User: The target is 7,8-dihydroneopterin aldolase from Synechococcales.

Target sequence: MSAEARAADVYSDQILVRGLRLWAHVGVLEQERQLGQWFELDLTLAADLSRAAREDDLAASLDYSLLITALQQLARATVCLTLEQFSERILERAEQLYGAVPIQLELRKCSPPVPGFGGQVAVRRQRRWPAAAESASGAAGFPHG

Starting minibinder: MKAEWEDMSMLHHSEFEKMSPRLQKEFIAFVKRNGLVLDPEKVKGKVEKDGSIVIKDLETGEIYIFRPQ

The two are predicted to dock like this:
């Protein structure tokens, strides 16, 4: 069934939270779960922002400061093995705050304890992001920085 | 105390990885036995010139010191 989602207007406007630092105890290594480390989150929420823009009314928009605070608190209480599980908890918390809003995210482990690596590892997740917003089939169309 | 108090990510990347596997286990045990939650809003850490790791509980003011062999 489902016709392809309509072009161009599949998504409302977006709110972007970029570079949110989260401290959490996540990783398969004991030191990661015991000592903690920094993660970085880019998160995009799709919503119609036209009413908030017309009326200068935060209540007609998604309050990103509430999200940031809630995610910082969630992360500090998080102990788990995988980035995937941590990202799932993040998605669930955003759903608790905003309901069934379309969400994309990239969650990065800033300094993975892999000798000689020096880079980051990350997962990308999405929920309720319509396929037509992706320029390709089914896969995430996350912006890259 | 000389060095600036820092978040725990410096200890994770720069100092912990330099420890021998035995010292790494001892440091983890030290954190657990003292009930420390290494959260930047709850504790700060620093490294002394002699290699000791000093952790301050920001709520109680208590100081915990891990000394290398």
């Amino acid at each position: 069934m489902s016709a392809e989602a309509r072009a161009a207007d599949v998504y409302s406007d977006q709110i972007l939270v970029r570079g949110l630092r989260l401290w959490a105890h996540v990783g398969v290594l004991e030191q990661e779960r015991q000592l903690g480390q920094w993660f970085e989150l880019d998160l995009t929420l799709a919503a119609d922002l036209s009413r908030a823009a017309r009326e200068d009314d935060l209540a007609a928009s998604l309050d990103y400061s509430l999200l940031i605070t809630a995610l910082q608190q969630l992360a500090r209480a998080t102990v788990c093995l995988t980035l995937e599980q941590f990202s799932e908890r993040i998605l669930e918390r955003a759903e608790q705050l905003y309901g069934a809003v379309p969400i994309q995210l990239e969650l990065r482990k800033c300094s993975p304890p892999v000798p000689g690596f020096g880079g980051q590892v990350a997962v990308r997740r999405q929920r309720r992001w319509p396929a037509a917003a992706e320029s390709a089939s089914g896969a995430a169309g996350f912006p890259h920085g | 105390m000389k060095a600036e108090w820092e978040d725990m990510s410096m200890l994770h990347h720069s100092e912990f990885e330099k420890m021998s596997p035995r010292l790494q286990k001892e440091f983890i045990a030290f954190v657990k036995r003292n009930g420390l939650v290494l959260d930047p809003e709850k504790v700060k850490g620093k490294v002394e010139k002699d290699g000791s790791i000093v952790i301050k509980d920001l709520e109680t003011g208590e100081i915990y010191i891990f000394r290398p062999q």

Expert: All structures and binding effects here are computed predictions, not measurements.

User: Binder H12 touches target Q31, and binder I28, in helix 2, lies against target E30, Q31 and Q34. Where does H12→Y + I28→D stand relative to the start?

Expert: Far behind in predicted binding, with no reliable pose. Aspartate at 28 would replace a nonpolar contact with a negative charge near target E30, a plausible penalty, though the tyrosine may also contribute.

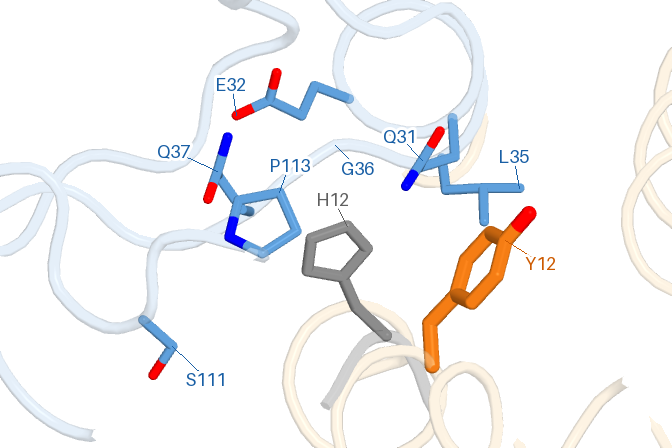
H12→Y is overlaid on the earlier pose near target Q31, Q37 and S111, with the old side chain gray, the new one orange and target residues blue. Dashes in these pictures mark polar contacts in a single prediction; only those that persist from model to model count as bonds in the text.

User: Binder loop residue S9 touches target W23 and hydrogen-bonds to target W38. Is S9→A + I28→Q a gain-of-affinity variant?

Expert: No, predicted affinity falls, and the binder's placement is uncertain. Alanine lacks the hydrogen-bonding hydroxyl, and glutamine makes position 28 polar; either could be responsible.

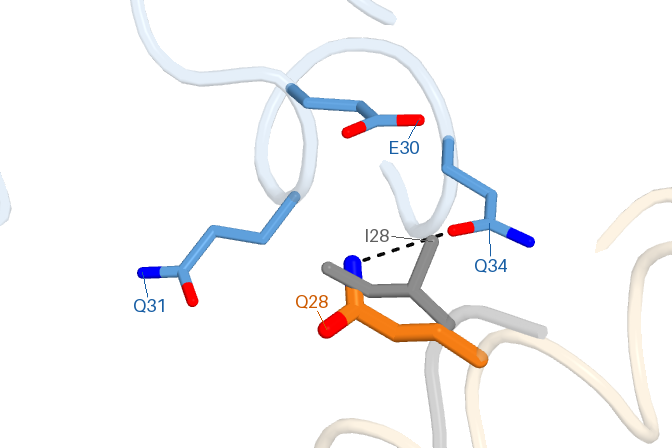
I28→Q is shown with target E30, Q31 and Q34.

User: In the binder's loops, M10 has no steady target contact, while L38 touches target L35 and makes a backbone hydrogen bond to target W23. How does M10→F + L38→M affect the favourability of binding?

Expert: It goes up in the prediction, and this variant becomes the incumbent. M38 keeps those contacts and adds a backbone hydrogen bond to target H25, while F10 stays unengaged. Flexible, unbranched methionine may let the loop settle closer, but neither edit is tested alone.

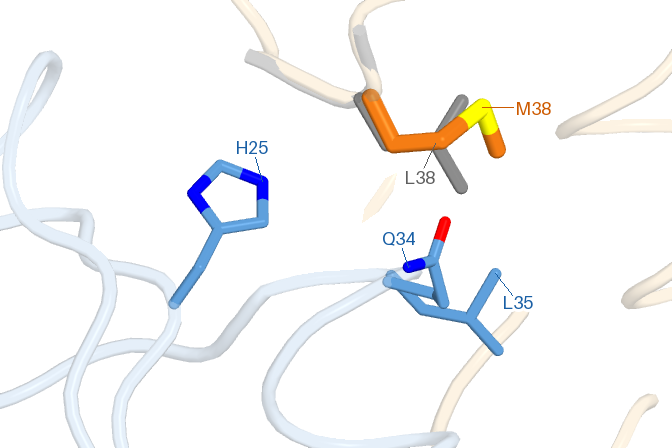
L38→M is shown with target H25, Q34 and L35.

User: Binder E4 has no steady contact, S9 now touches only target W23, and I28 meets target E30 and Q31. Does E4→D + S9→T + I28→V impair binding?

Expert: No, modelled binding improves, and all three edits carry forward. D4 remains unengaged, T9 keeps the W23 contact, and V28 additionally reaches target Q34 and L35. Binder L11 gains target Q31, E32 and L35, although binder P40 loses target W38. The smaller valine may allow a snugger fit, but the credit belongs to the set.

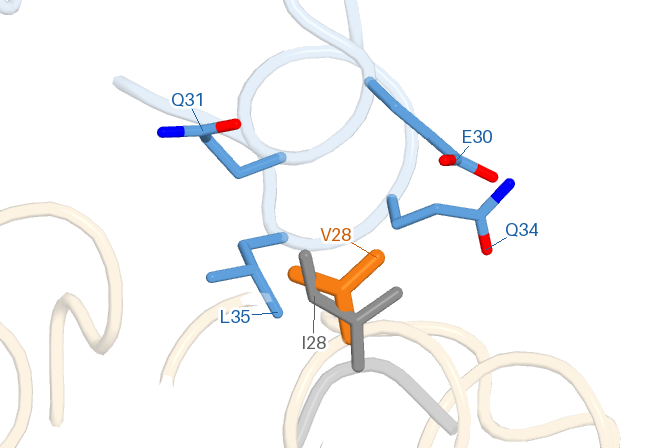
I28→V is shown with target E30, Q31, Q34 and L35.

User: In helix 2, binder V31 touches target L35, and K32 touches target Q34 and forms a salt bridge with E30. Binder loop residue E41 pairs with target R76. Where does V31→K + K32→R + E41→Y stand against the incumbent?

Expert: Far behind, as predicted, and without a dependable pose. Likely costs are a charge placed against hydrophobic L35 and the loss of R76's acidic partner.

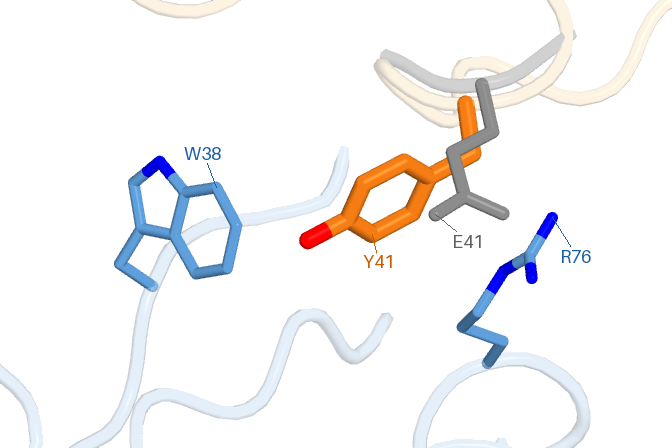
E41→Y is shown with target W38 and R76.

User: Binder M38 lies against target Q34 and L35, with backbone bonds to W23 and H25. Does M38→N + E41→D, which also shortens R76's partner, gain affinity?

Expert: No, computed affinity drops sharply, and no clear binding arrangement emerges. Short, polar asparagine probably covers L35 poorly, and aspartate has less reach than glutamate.

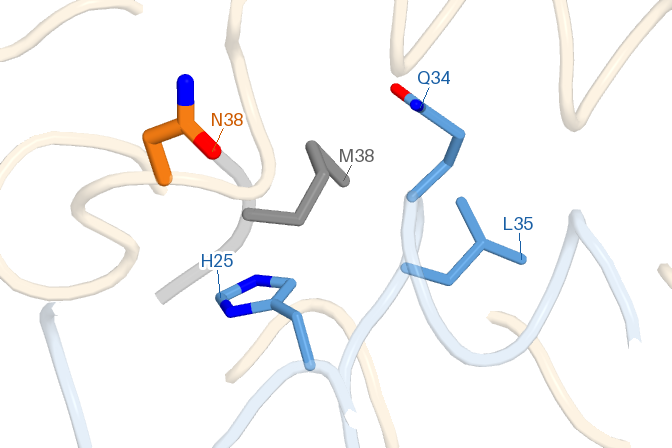
M38→N is overlaid on the earlier pose beside target H25, Q34 and L35.

User: Binder T9 rests on target W23, while F16, in helix 1, joins M38 against target L35. What does T9→V + F16→I + M38→H do to the favourability of binding?

Expert: It is predicted to go down steeply, leaving the pose unresolved. A smaller residue at 16 and a more polar one at 38 could both loosen the enclosure of L35; valine's share is unknown.

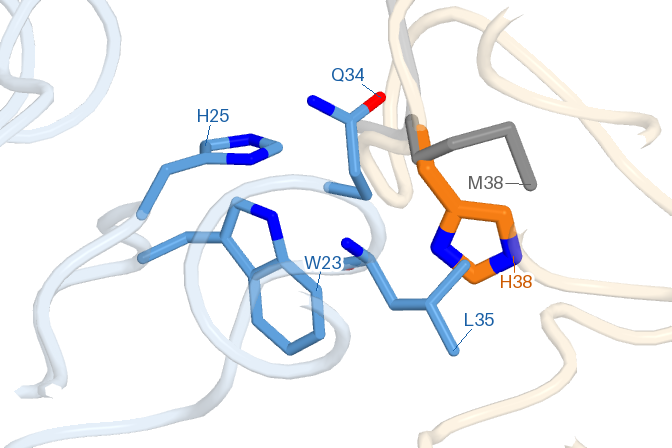
M38→H is shown with target W23, H25, Q34 and L35.

User: Binder H12 now touches target Q37 and S111, hydrogen-bonding to the S111 backbone, and T9 touches target W23. Does T9→S + H12→L impair binding?

Expert: Yes, modelled binding is impaired. S9 regains its hydrogen bond to target W38, but L12 lies against target W23 and L35 instead, and binder L11 loses target Q31, E32 and L35. Leucine's side chain cannot hydrogen-bond to S111, which may let the loop shift.

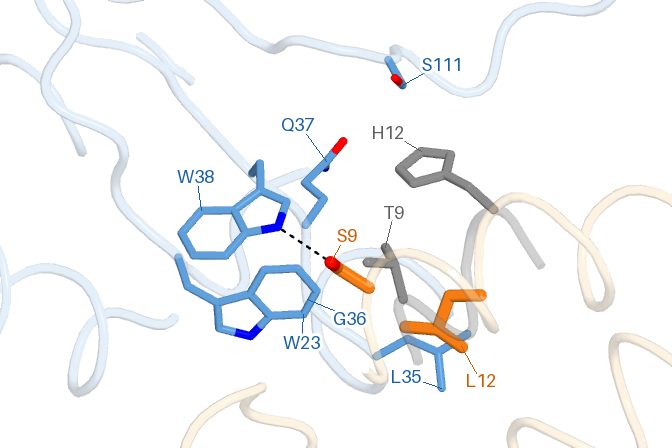
T9→S + H12→L is shown with target W23, L35, W38 and S111.

User: Binder L11 nestles among target Q31, E32, L35 and Q37, and binder F16 also touches L35. How does L11→Y + F16→Y compare with the incumbent?

Expert: It trails far behind in predicted binding. Y16 touches target Q31 and L35, but Y11 has no lasting contact, and binder M38 loses target Q34. Tyrosine may be too bulky for the space leucine fills.

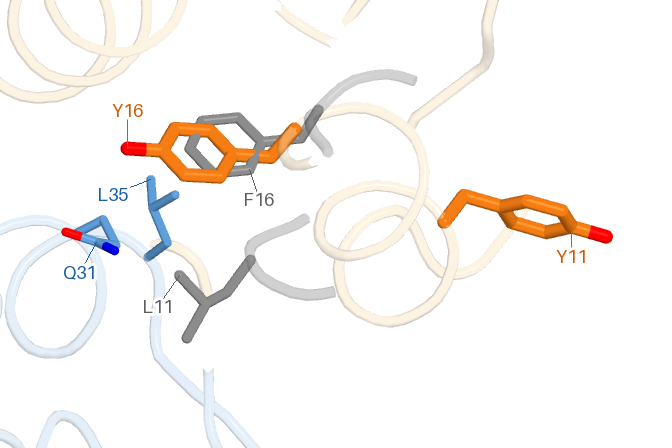
L11→Y + F16→Y is shown near target Q31 and L35, with the old binder overlaid on the new pose.

User: Binder M38 sits against target Q34 and L35, and P40 against target W23. Is M38→Y + P40→W a gain in affinity?

Expert: No, expected affinity is much lower, with no trustworthy pose. Two large rings may crowd this loop, and replacing proline removes a backbone restraint.

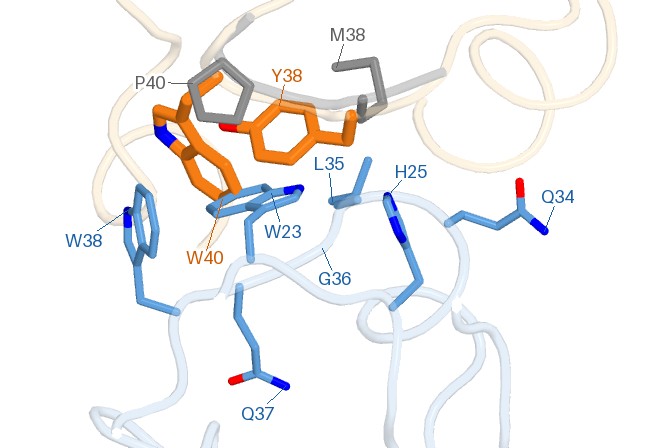
M38→Y + P40→W is overlaid on the earlier pose near target W23, H25, L35 and W38.

User: Binder F27, in helix 2, touches target L35, while K32 and E41 pair with target E30 and R76. How does the favourability of binding respond to F27→Y + K32→M + E41→D?

Expert: It goes far down in the prediction, and the binder cannot be placed reliably. Methionine cannot form the E30 salt bridge, and tyrosine may bring a hydroxyl into nonpolar surroundings. The shortened acid could add to the cost.

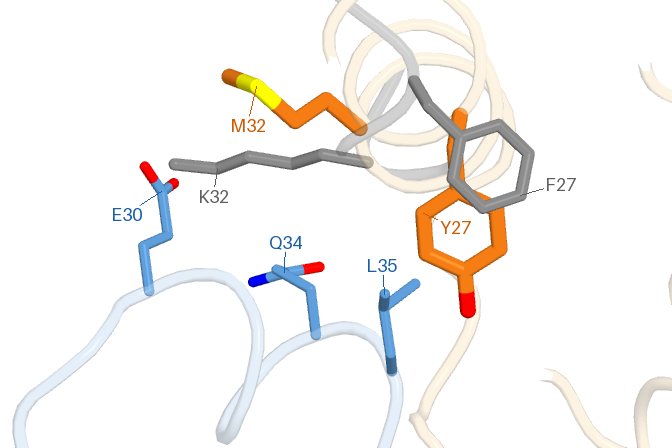
F27→Y + K32→M is overlaid on the earlier pose beside target E30, Q34 and L35.

User: Binder P40 meets target W23, and E41 pairs with target R76. Does P40→V + E41→K impair binding?

Expert: Yes, predicted binding is severely impaired, with no settled pose. Lysine would face the positive R76, probably turning attraction into repulsion, while valine may loosen the loop.

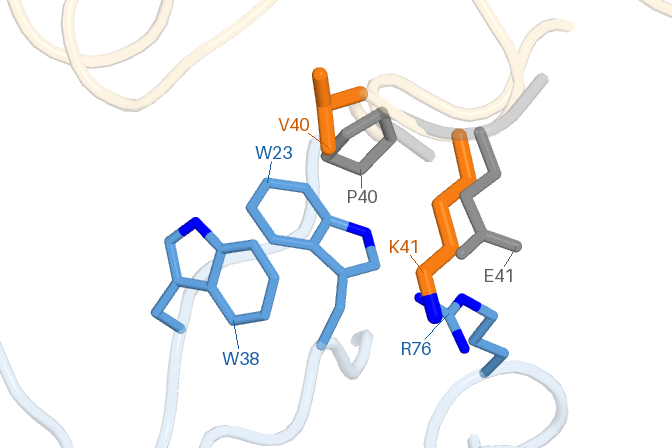
P40→V + E41→K is overlaid on the earlier pose beside target W23, W38 and R76.

User: Binder H12 bonds to target S111, and F16 touches target L35. Where does H12→Q + F16→I stand?

Expert: Far behind the incumbent in computed binding. I16 still touches L35, but Q12 only grazes target W23, Q37 and W38. Binder P40 gains W38, yet T9 loses W23 and L11 loses target Q31 and E32. As with leucine at 12, neighbouring contacts fall away, suggesting that histidine positions this loop in a way polarity alone cannot.

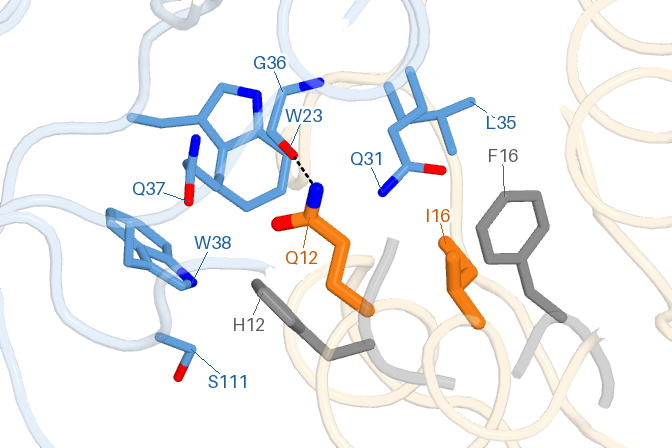
H12→Q + F16→I is shown with target W23, L35, Q37 and S111.

User: Binder L11 contacts target Q31, E32, L35 and Q37, and E41 both lies against target R76 and pairs with its charge. Does L11→K + E41→D raise affinity?

Expert: No, it greatly reduces predicted affinity. K11 finds no steady partner, and D41 keeps only the salt bridge. Binder H12 loses target S111 and M38 loses target Q34, although V31 gains Q34 and P40 gains target W38. Position 11 seems to need a compact hydrophobe despite the nearby acidic E32.

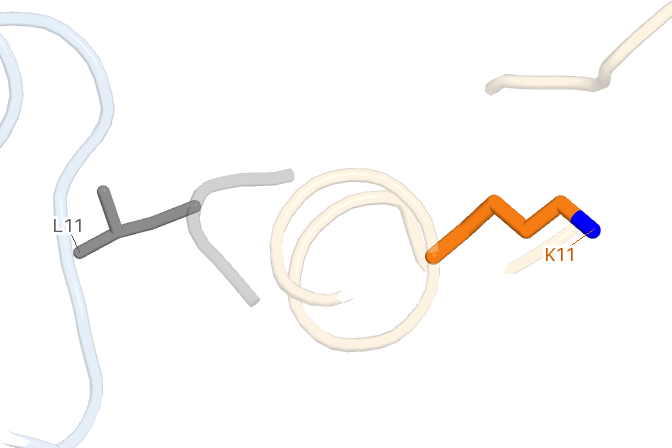
L11→K is shown with the old binder overlaid on the new pose and no target residue near enough to draw.

User: Binder E17, in helix 1, has no steady contact; loop residue D39 touches target W23 and forms a salt bridge with target R76. How does E17→Q + D39→L affect the favourability of binding?

Expert: It goes up in the model, making this the incumbent. Q17 stays unengaged, and L39 rests against R76, giving up the salt bridge and W23. Binder H12 gains a hydrogen bond to target Q37 and P40 gains target W38, while M38 loses target Q34. With binder E41 already pairing with R76, a nonpolar neighbour may serve better than another acid, though Q17 could also contribute.

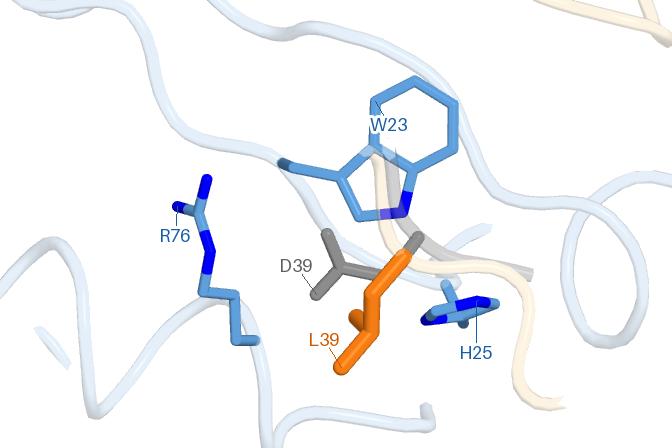
D39→L is shown with target W23, H25 and R76.

User: Binder P40 now touches target W23 and W38, next to E41 on target R76. Does P40→E + E41→D impair binding?

Expert: Yes, heavily, according to the prediction. E40 touches both tryptophans, and both new acids form salt bridges with R76, so the contacts hardly explain the drop. Losing proline's rigidity or E41's close fit against R76 may matter.

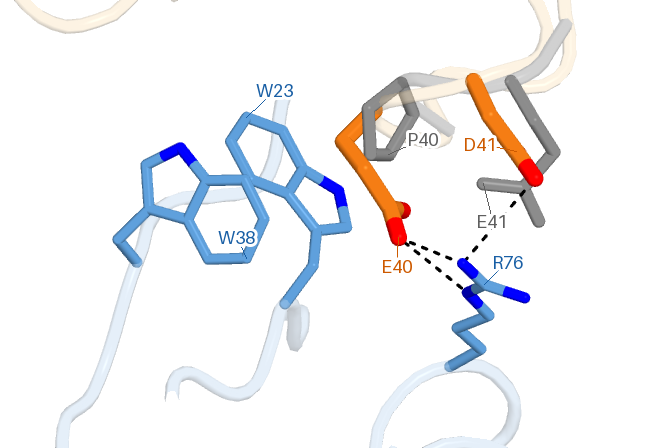
P40→E + E41→D is shown with target W23, W38 and R76.

User: Binder F16 lies against target Q31 and L35, and E41 against target R76. Where does F16→M + E41→D fall relative to the incumbent?

Expert: Far behind in modelled binding. M16 keeps both partners, and D41 retains only the salt bridge. Binder H13 gains target P113, but T9 loses target W23 and L11 loses target Q31 and E32. The phenyl ring may brace that loop, although its effect is not separated from the shorter acid's.

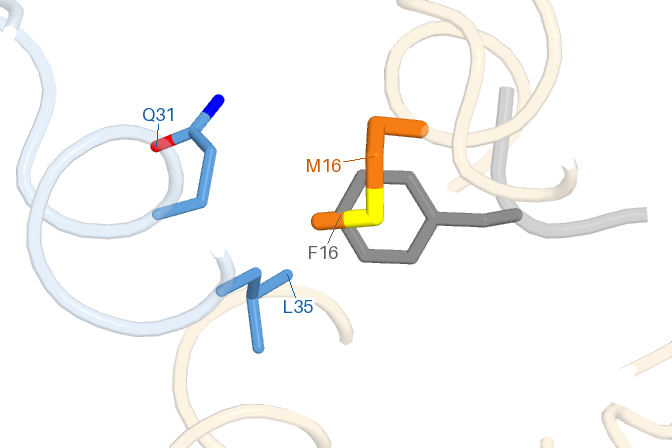
F16→M is shown with target Q31 and L35.

User: Binder K32 engages target E30 and Q34, while L39 and E41 meet target R76. Is K32→R + L39→F + E41→I a gain-of-affinity variant?

Expert: No, predicted affinity falls greatly, and the pose is uncertain. Arginine keeps the charge at 32, so the likelier trouble is that R76 faces bulky hydrophobes with no acidic partner.

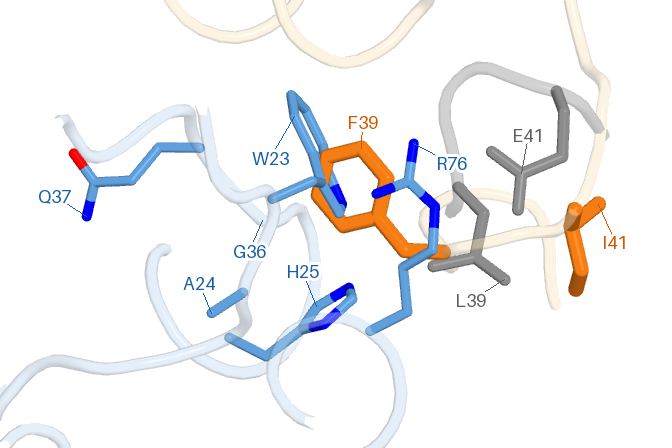
L39→F + E41→I is overlaid on the earlier pose near target W23, H25 and R76.

User: Binder T9 and P40 both touch target W23, and P40 also meets target W38. How does T9→M + P40→L change the favourability of binding?

Expert: It is computed to go far down, with no convincing pose. Larger side chains may crowd W23, and the loop again loses its proline.

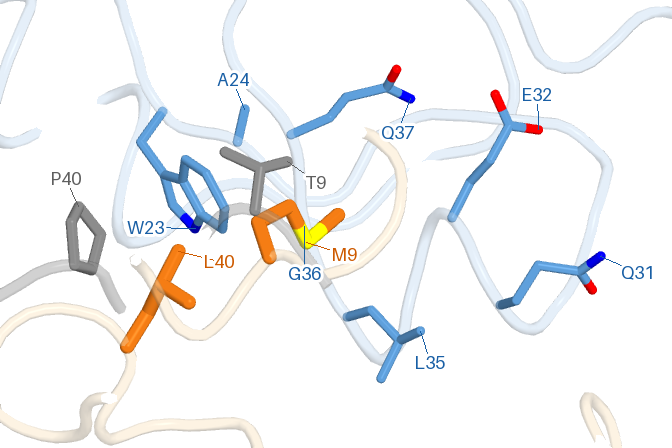
T9→M + P40→L is overlaid on the earlier pose near target W23, L35 and Q37.

User: Which design is best overall, and what does this target want from a binder?

Expert: The best carries E4→D + S9→T + M10→F + E17→Q + I28→V + L38→M + D39→L. It is predicted to bind far better than the start, with a confidently modelled interface.

Final sequence: MKADWEDMTFLHHSEFQKMSPRLQKEFVAFVKRNGLVMLPEKVKGKVEKDGSIVIKDLETGEIYIFRPQ

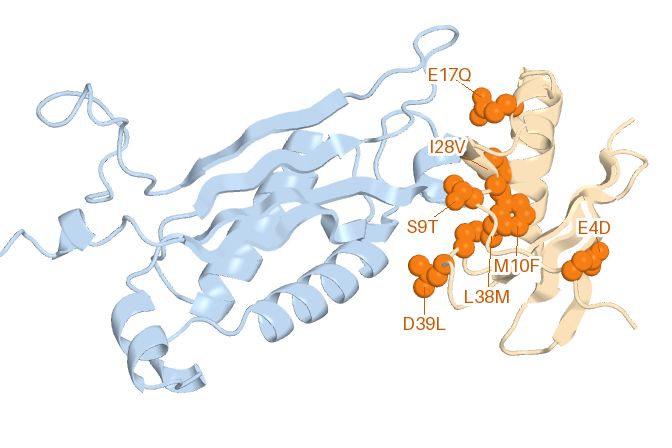
The final complex shows the target in pale blue and the binder in pale orange, with side chains that differ from the start as orange spheres.

The predictions favor surrounding target L35 with nonpolar binder side chains: L11, F16, F27, V28, V31 and M38. They favor compact T9 and P40 against target W23, with P40 also on W38. Polar contacts border this patch: binder H12 hydrogen-bonds to target Q37 and the S111 backbone, M38 makes backbone bonds to target W23 and H25, and K32 pairs with target E30. At target R76, the favored combination is leucine at 39 and glutamate at 41.

Because edits always come in groups, individual preferences remain inferences. With that limit, the predictions argue against charged or polar residues around L35, larger side chains at 9 or 11, replacing H12, F16 or P40, and shortening, removing or reversing the acid at 41.